# Editing a minibinder against a (2Fe-2S)-binding protein

An arginine on one of the target's strands meets the starting binder in three ways: through a salt bridge, a backbone hydrogen bond and packing. The target is a (2Fe-2S)-binding protein from Alphaproteobacteria, and the binder is a 70-residue minibinder with two helices joined by a long loop.

Target sequence: MSHDRNRRLFLKACARTALASAALGASGALRPALADVLEDAPRARLVDSQGNPIRASELAPHQSLIFNYPYVATPAMLVRLQFETIENLLTTDMDGHEYTWPGGVGPKRDIVAYAAICAHALSYVGHETAFLHYSKGPTAYSDHERVIICCAHGSVYDPAAAARVVHGPAPAPLAAVTLEHDPATDEIWATGVVGTEIYARFYAAYKRELRKEYGRKAYRKMVSGDVIALPPEQYSEDVLDC

Starting binder, the first lead: MTLKEKLEERIETYERFIKYYKEDLKAGKATYPIKSDIPFTKPQRKLGEKQLKSLIENRKELKEIVKELE

Predicted starting complex, target first:
């Protein structure tokens, strides 16, 4: 039987998929790096508080974790949705710049991560107060399942679809942390961000607070090495319920 | 799983997403996975049309590759 025929057809399929993926964000060159300053995003493995890798198979359905990425001062939220995510969704940031969200990772493509900074007024998941949370089911602010809610003003986001807005006042999706799942080790890596205009706004709004918390020289530095991912109630003293 | 079976699974994914994008454009807002209260702006509608066209073309090309494997 001709292995050359099947190899040729496989390469043709890969070229076709790569071309579609390049248009839909498989290449970092097509990401909205033109809209931000984050061009050297660190590759960071998610670990627990003891330094053990977070394993995709050990995330419970609807579990969320908080970690700092891509900067030491910027919170992100990981969620295991147990729901099929939209692939390669083309959307826009706060300034109308186009970017592609690649979709969730893991065997079920249901593990996602987003900047934990609300696009409306920059309320965020801080160590004292978490203004955003993931809800499996309906809440006072939303009749929907599987949403991220900002309790400051009631913005609701769909994490299965690039965290696009379900209900305002937020004007744009949450910025997304891109992930990789290593099927051999089951580890989860943060590999970049898309929709990154929020970070400049975040630093402008909270410069004094972040310098005090993380240090004048360090607060704008990107993370290096492994990043610790914690349950929300371990990351924040007060996780708002709405 | 064979190469053909993998490509057929990929085609089914494109078929689902094409359906969702068509429904969204008809409604003028996101309808799946979660129905949004927020209508598309004119730029957002154009972006959705661009993506729908890309999905349709990619599905067609994958179907042609699968036919060559038969």
């Amino acid at each position: 039987m001709s292995h050359d025929r099947n190899r040729r057809l496989f390469l043709k399929a890969c070229a076709r998929t790569a071309l579609a993926s390049a248009a839909l964000g498989a290449s970092g060159a097509l990401r909205p790096a033109l809209a931000d300053v984050l061009e050297d995003a660190p590759r960071a493995r998610l670990v627990d508080s003891q330094g053990n890798p977070i394993r995709a198979s050990e995330l419970a359905p609807h579990q969320s974790l908080i970690f700092n990425y891509p900067y030491v001062a910027t919170p992100a939220m990981l969620v295991r949705l147990q729901f099929e995510t939209i692939e390669n969704l083309l959307t826009t940031d706060m300034d109308g710049h186009e970017y592609t969200w690649p979709g969730g990772v893991g065997p079920k493509r249901d593990i996602v991560a987003y900047a934990a900074i609300c696009a409306h007024a920059l309320s965020y998941v801080g160590h004292e107060t978490a203004f955003l949370h993931y809800s499996k089911g309906p809440t006072a602010y939303s009749d929907h399942e599987r949403v991220i809610i900002c309790c400051a003003h009631g913005s609701v986001y769909d994490p299965a679809a690039a965290a696009r807005v379900v209900h305002g006042p937020a004007p744009a999706p949450l910025a997304a942390v891109t992930l990789e799942h290593d099927p051999a080790t089951d580890e989860i890596w943060a590999t970049g961000v898309v929709g990154t205009e929020i970070y400049a706004r975040f630093y402008a709004a909270y410069k004094r607070e972040l310098r005090k918390e993380y240090g004048r020289k360090a607060y704008r530095k990107m993370v290096s090495g492994d990043v610790i991912a914690l349950p929300p109630e371990q990351y924040s003293e007060d996780v708002l319920d709405c | 799983m064979t190469l053909k079976e993998k490509l057929e699974e990929r085609i089914e994914t494109y078929e689902r997403f094409i359906k969702y994008y068509k429904e969204d454009l008809k409604a003028g807002k996101a309808t799946y996975p979660i129905k949004s209260d927020i209508p598309f702006t004119k730029p957002q509608r154009k972006l959705g049309e661009k993506q729908l066209k890309s999905l349709i073309e990619n599905r067609k090309e994958l179907k042609e590759i699968v036919k060559e494997l038969e």

All structures and outcomes here are computed, and none has been confirmed by experiment.

## 1. What does methionine in place of Ser36 do?

In the binder's loop, Ser36 rests against target Val166 and hydrogen-bonds to its backbone.

Result: Computed binding goes down sharply. Methionine lies against target His167 in a shifted pose, probably because it is bulkier and lacks serine's hydroxyl.

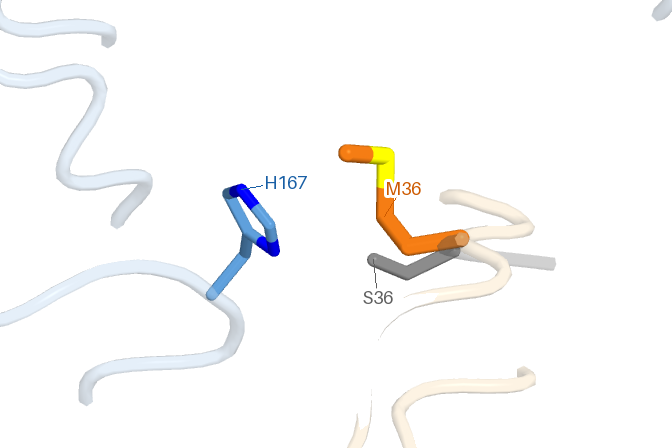
Methionine (orange) in place of Ser36 (gray), with target His167 (blue) and the old binder overlaid on the new pose. Throughout, dashed lines are the polar contacts of just the one model drawn; some don't hold up in repeat predictions, and the text doesn't count them.

## 2. How does valine in place of Phe17 fare?

Phe17, on the binder's first helix, leans on target Ile86.

Result: The mutant is predicted to bind far worse. Its pose is too uncertain to interpret, though valine may be too short to replace the ring.

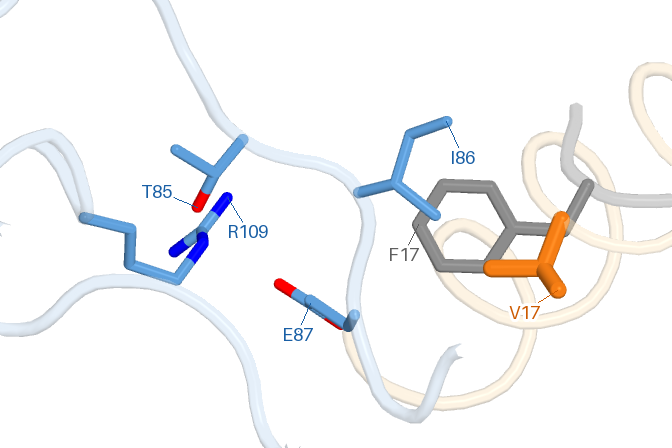
Valine in place of Phe17, with target Thr85, Ile86, Glu87 and Arg109.

## 3. What about tyrosine in place of Gly48?

Gly48, on the binder's second helix, has no stable contact with the target.

Result: This mutant comes out ahead in the prediction and becomes the current lead. Tyrosine hydrogen-bonds to target Arg164, which loses its salt bridge to binder Asp24. The large side chain probably spans a gap that glycine leaves open.

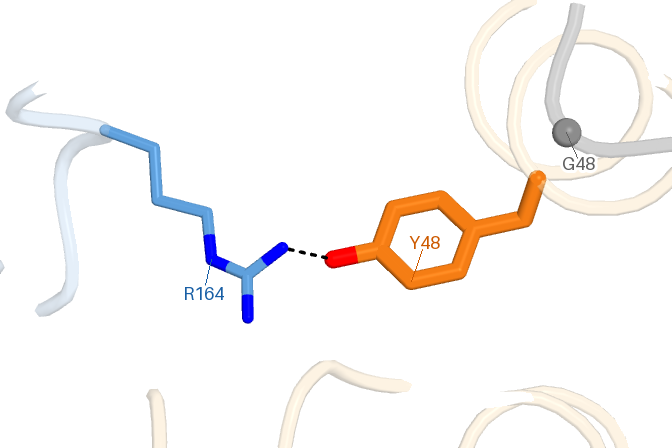
Tyrosine in place of Gly48, with target Arg164.

## 4. What follows from phenylalanine in place of Leu69?

At the end of the binder's second helix, Leu69 now only grazes target Asn6.

Result: Computed binding is about level, and the current lead stays. The ring reaches target Leu9, but this peripheral contact seems to add little.

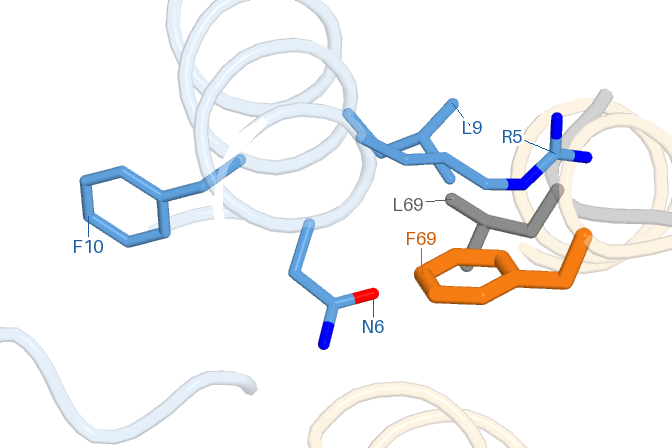
Phenylalanine in place of Leu69, with target Arg5, Asn6, Leu9 and Phe10.

## 5. How does valine in place of Phe17 fare alongside Tyr48?

In the current lead, Phe17 lies across target Glu84, Thr85 and Ile86.

Result: The edit is predicted to weaken binding greatly. Valine finds no lasting contact and the binder moves, suggesting that this patch needs the ring's reach and breadth.

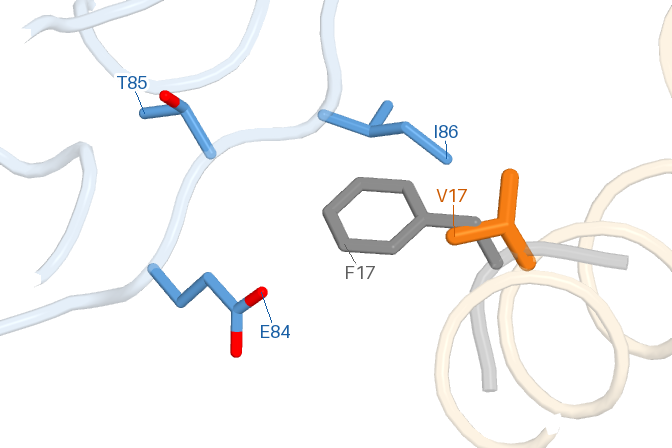
Valine in place of Phe17, with target Glu84, Thr85 and Ile86.

## 6. What happens with glutamate in place of Leu55?

Leu55 meets target Ile86 from the binder's second helix.

Result: The mutant is predicted to bind worse. The pose changes, leaving glutamate without a regular partner. A charge is probably costly beside the nonpolar isoleucine.

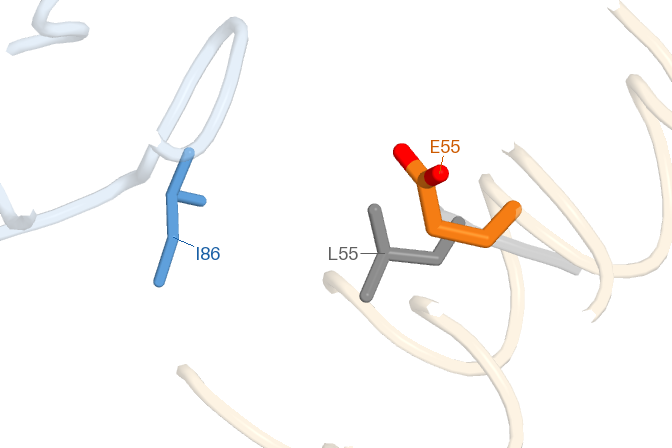
Glutamate in place of Leu55, with target Ile86.

## 7. What does glutamine in place of Leu69 do?

Binder Leu69 still just brushes target Asn6.

Result: Computed binding goes down. Glutamine makes no steady contact, and the interface offers little explanation. Since phenylalanine is tolerated, this helix end may prefer a hydrophobic residue.

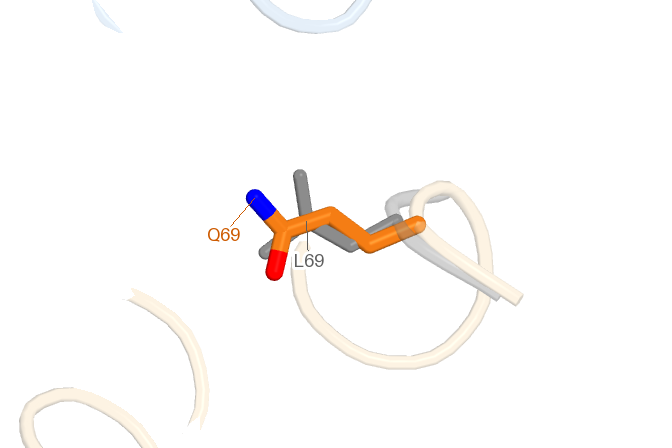
Glutamine in place of Leu69, with the old binder overlaid on the new pose.

## 8. How do edits at binder positions 10, 38 and 51 combine?

This mutant has glutamate in place of Arg10, lysine in place of Ile38 and glutamate in place of Gln51. On the first helix, Arg10 touches target Ala23 and pairs with target Glu87, near the like charge of target Arg109. The loop's Ile38 covers target Val165, Val166 and His167. On the second helix, Gln51 hydrogen-bonds to the target backbone at Asn88 and Leu90.

Result: It comes out far behind in the prediction. In an altered pose, Glu10 pairs with target Arg109 but sits near negative target Glu87. Lys38 keeps only target His167, and Glu51 trades its backbone bonds for a bond to target Thr91. Repulsion, reduced packing and lost bonds could all contribute.

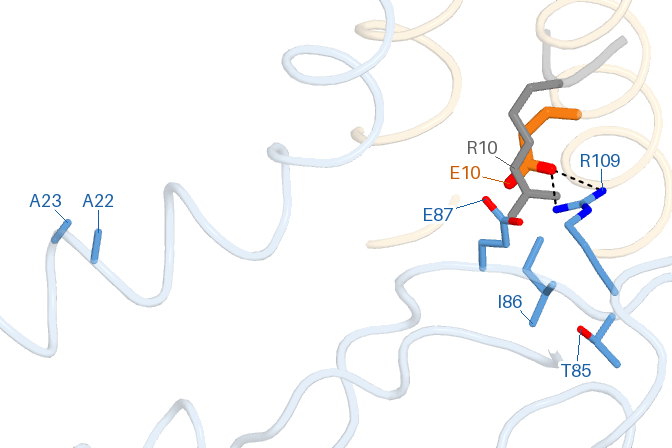
Glutamate in place of Arg10, with target residues including Ala23, Glu87 and Arg109.

## 9. What about alanine in place of Glu70?

Glu70, the binder's last residue, has no consistent target partner.

Result: Predicted binding is essentially unchanged, so the edit is not kept. Alanine also stays clear of the target. A salt bridge between binder Glu68 and target Arg16 disappears, apparently at little cost.

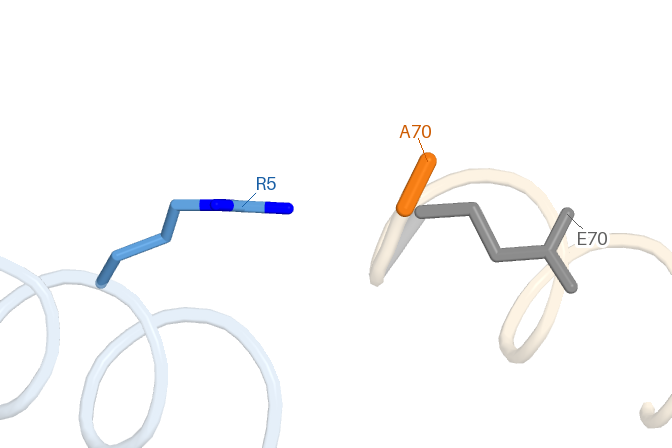
Alanine in place of Glu70, with target Arg5.

## 10. How does tyrosine in place of Gln51 fare?

Binder Gln51 nestles against target Leu89 and Leu90 while bonding to the backbone of target Asn88 and Leu90.

Result: Computed binding goes down steeply. Tyrosine touches target Leu90, but both hydrogen bonds vanish and the binder shifts. Glutamine's amide, both donor and acceptor, probably suits this backbone as neither tyrosine nor glutamate does.

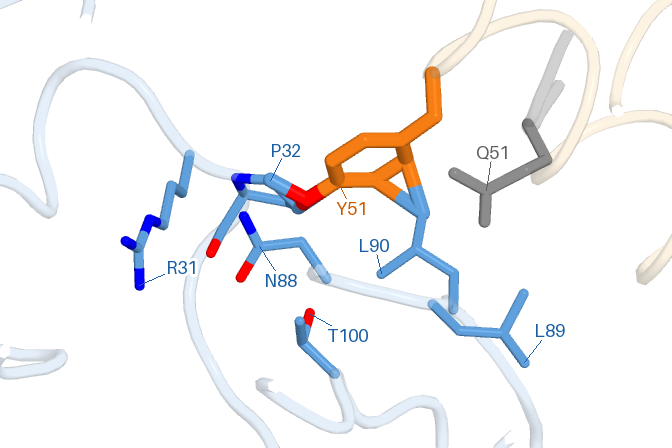
Tyrosine in place of Gln51, with target residues including Asn88, Leu89 and Leu90.

## 11. What happens with histidine in place of Leu47?

Leu47, on the binder's second helix, sits against target Leu90, Thr91 and Glu98.

Result: The mutant is predicted to bind much worse. Of those partners, histidine retains only Leu90 as the pose moves. A flat, polar ring seems a poor substitute for leucine's branched hydrocarbon.

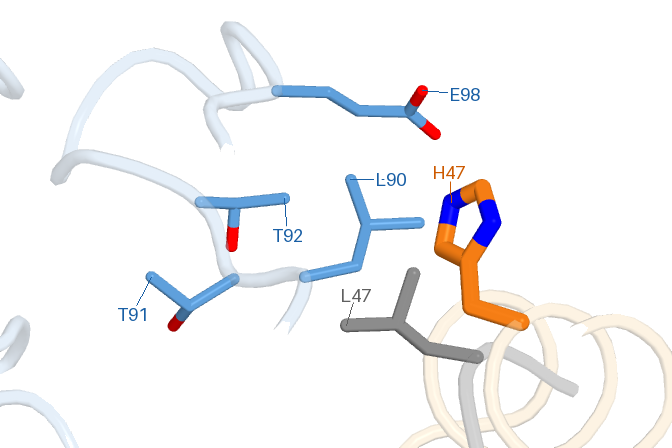
Histidine in place of Leu47, with target Leu90, Thr91, Thr92 and Glu98.

## 12. How do edits at binder positions 10, 14 and 38 combine?

The edits are serine in place of Arg10, histidine in place of Tyr14 and phenylalanine in place of Ile38. Arg10 pairs with target Glu87 near target Arg109. Tyr14, on the same helix, touches target Leu19 and Ile86 and hydrogen-bonds to target Glu87. Ile38 spans target Val165 to His167.

Result: Together they are predicted to strengthen binding, and all three join the current lead. Ser10 skims target Thr17 and Glu87, His14 rests on target Ile86, and Phe38 meets target Val166 and His167. Less charge repulsion or aromatic packing may help, but no edit can be credited alone.

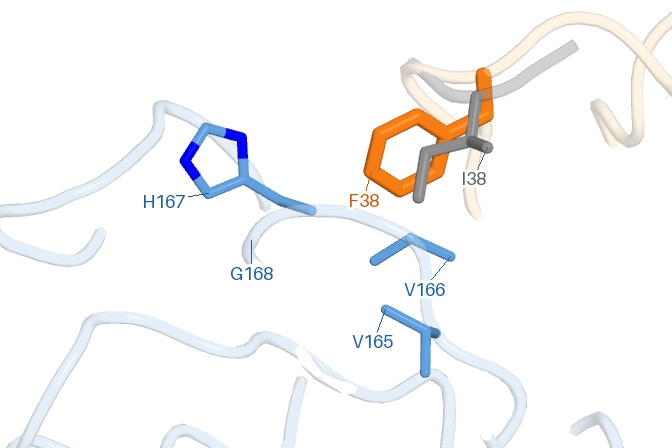
Phenylalanine in place of Ile38, with target Val165, Val166, His167 and Gly168.

## 13. What does histidine in place of Leu47 do in this lead?

Binder Leu47 still contacts target Leu90, Thr91 and Glu98.

Result: Again the mutant comes out far behind in the prediction. Histidine touches target Leu90 and bonds to the backbone of target Asn88 in a displaced pose. That bond apparently cannot repay the lost packing.

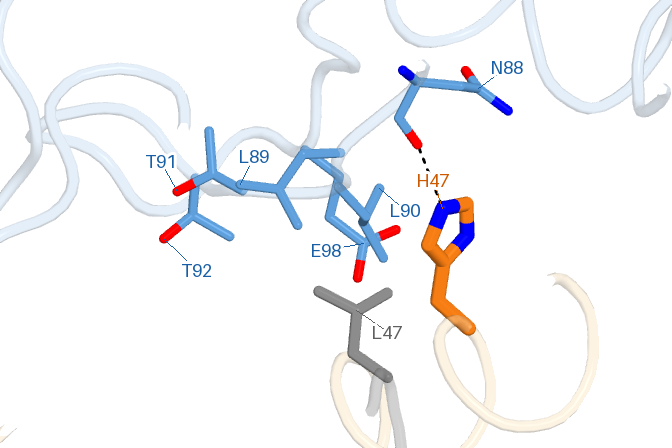
Histidine in place of Leu47, with target residues including Asn88, Leu90, Thr91 and Glu98.

## 14. What follows from lysine in place of Asp37?

In the binder's loop, Asp37 hydrogen-bonds to target His144 and His167, and its backbone pairs with that of target Val166.

Result: Computed binding goes up, making this mutant the current lead. Lysine holds no steady contact, so its own interactions do not explain the gain. The binder resettles, which may be what helps: its loop gives up some contacts, while its Ser10 and His14 gain hydrogen bonds to target Glu87.

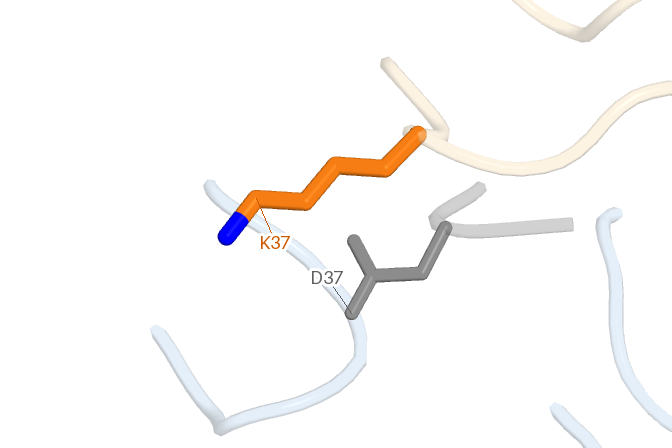
Lysine in place of Asp37, with the old binder overlaid on the new pose.

## 15. What about asparagine in place of Tyr48?

Binder Tyr48 now lies along target Arg164 and hydrogen-bonds to the backbone of target Val165.

Result: The edit is predicted to weaken binding. Asparagine hydrogen-bonds to target Arg164, so a polar link alone seems insufficient. As glycine also trails tyrosine, the ring's size probably matters.

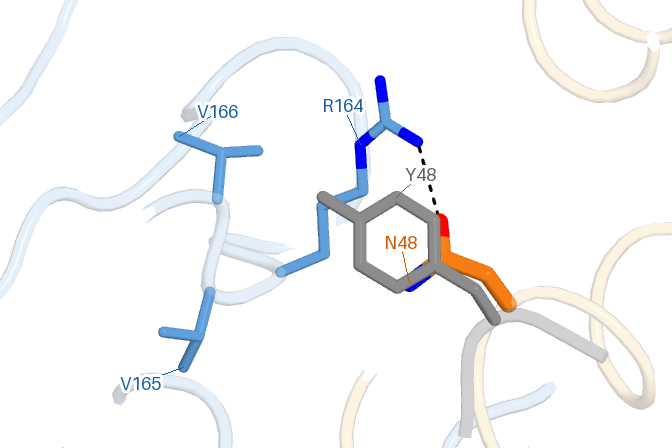
Asparagine in place of Tyr48, with target Arg164, Val165 and Val166.

## 16. How do edits at binder positions 40, 47 and 50 combine?

This mutant carries arginine in place of Phe40, glutamine in place of Leu47 and asparagine in place of Lys50. The loop's Phe40 hardly reaches target Val166, and Leu47 rests on target Thr91 and Thr92. Lys50, a helical turn further along, touches target Leu90 and forms a salt bridge with target Glu98.

Result: It is predicted to bind far worse. Gln47 hydrogen-bonds to target Thr91, while Arg40 and Asn50 find no stable partners. Lost packing and the missing salt bridge are plausible causes that cannot be separated here.

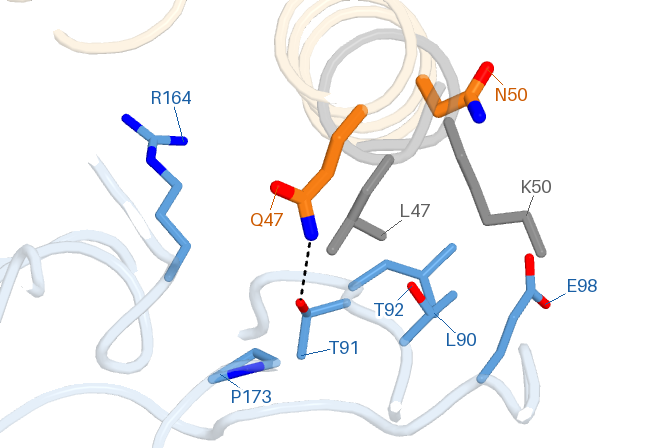
Glutamine in place of Leu47 and asparagine in place of Lys50, with target residues including Leu90, Thr91, Thr92 and Glu98.

## What does this target want from a binder?

The best design is mutant 14, predicted to bind far better than the start. It carries Ser10, His14, Lys37, Phe38 and Tyr48.

Final binder: MTLKEKLEESIETHERFIKYYKEDLKAGKATYPIKSKFPFTKPQRKLYEKQLKSLIENRKELKEIVKELE

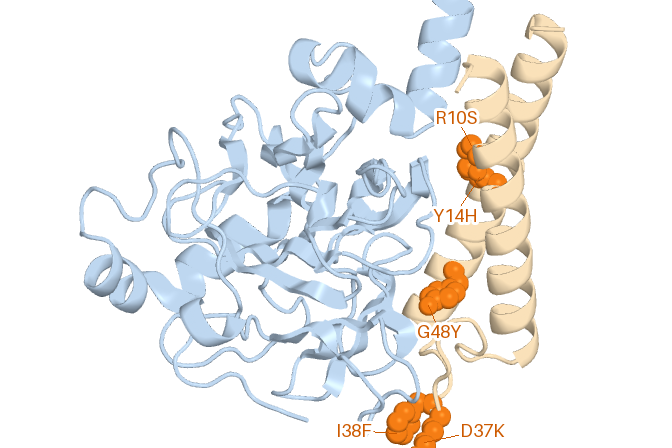
The final complex, with the target pale blue, the binder pale orange and the changed side chains as orange spheres.

The predictions favor large nonpolar side chains at binder positions 17 and 55, around target Ile86, and leucine at 47, beside target Thr91. They also favor glutamine at 51 to bond with the target backbone, and tyrosine at 48 to reach target Arg164. The binder's Ser10, His14 and Phe38 are supported only as a set, and its Lys37 seems to act indirectly.

The same predictions argue against shrinking binder residues 17 or 48, putting polar side chains at 47, 55 or 69, and exchanging the hydrogen-bonding side chains at 36 or 51 for bulkier ones.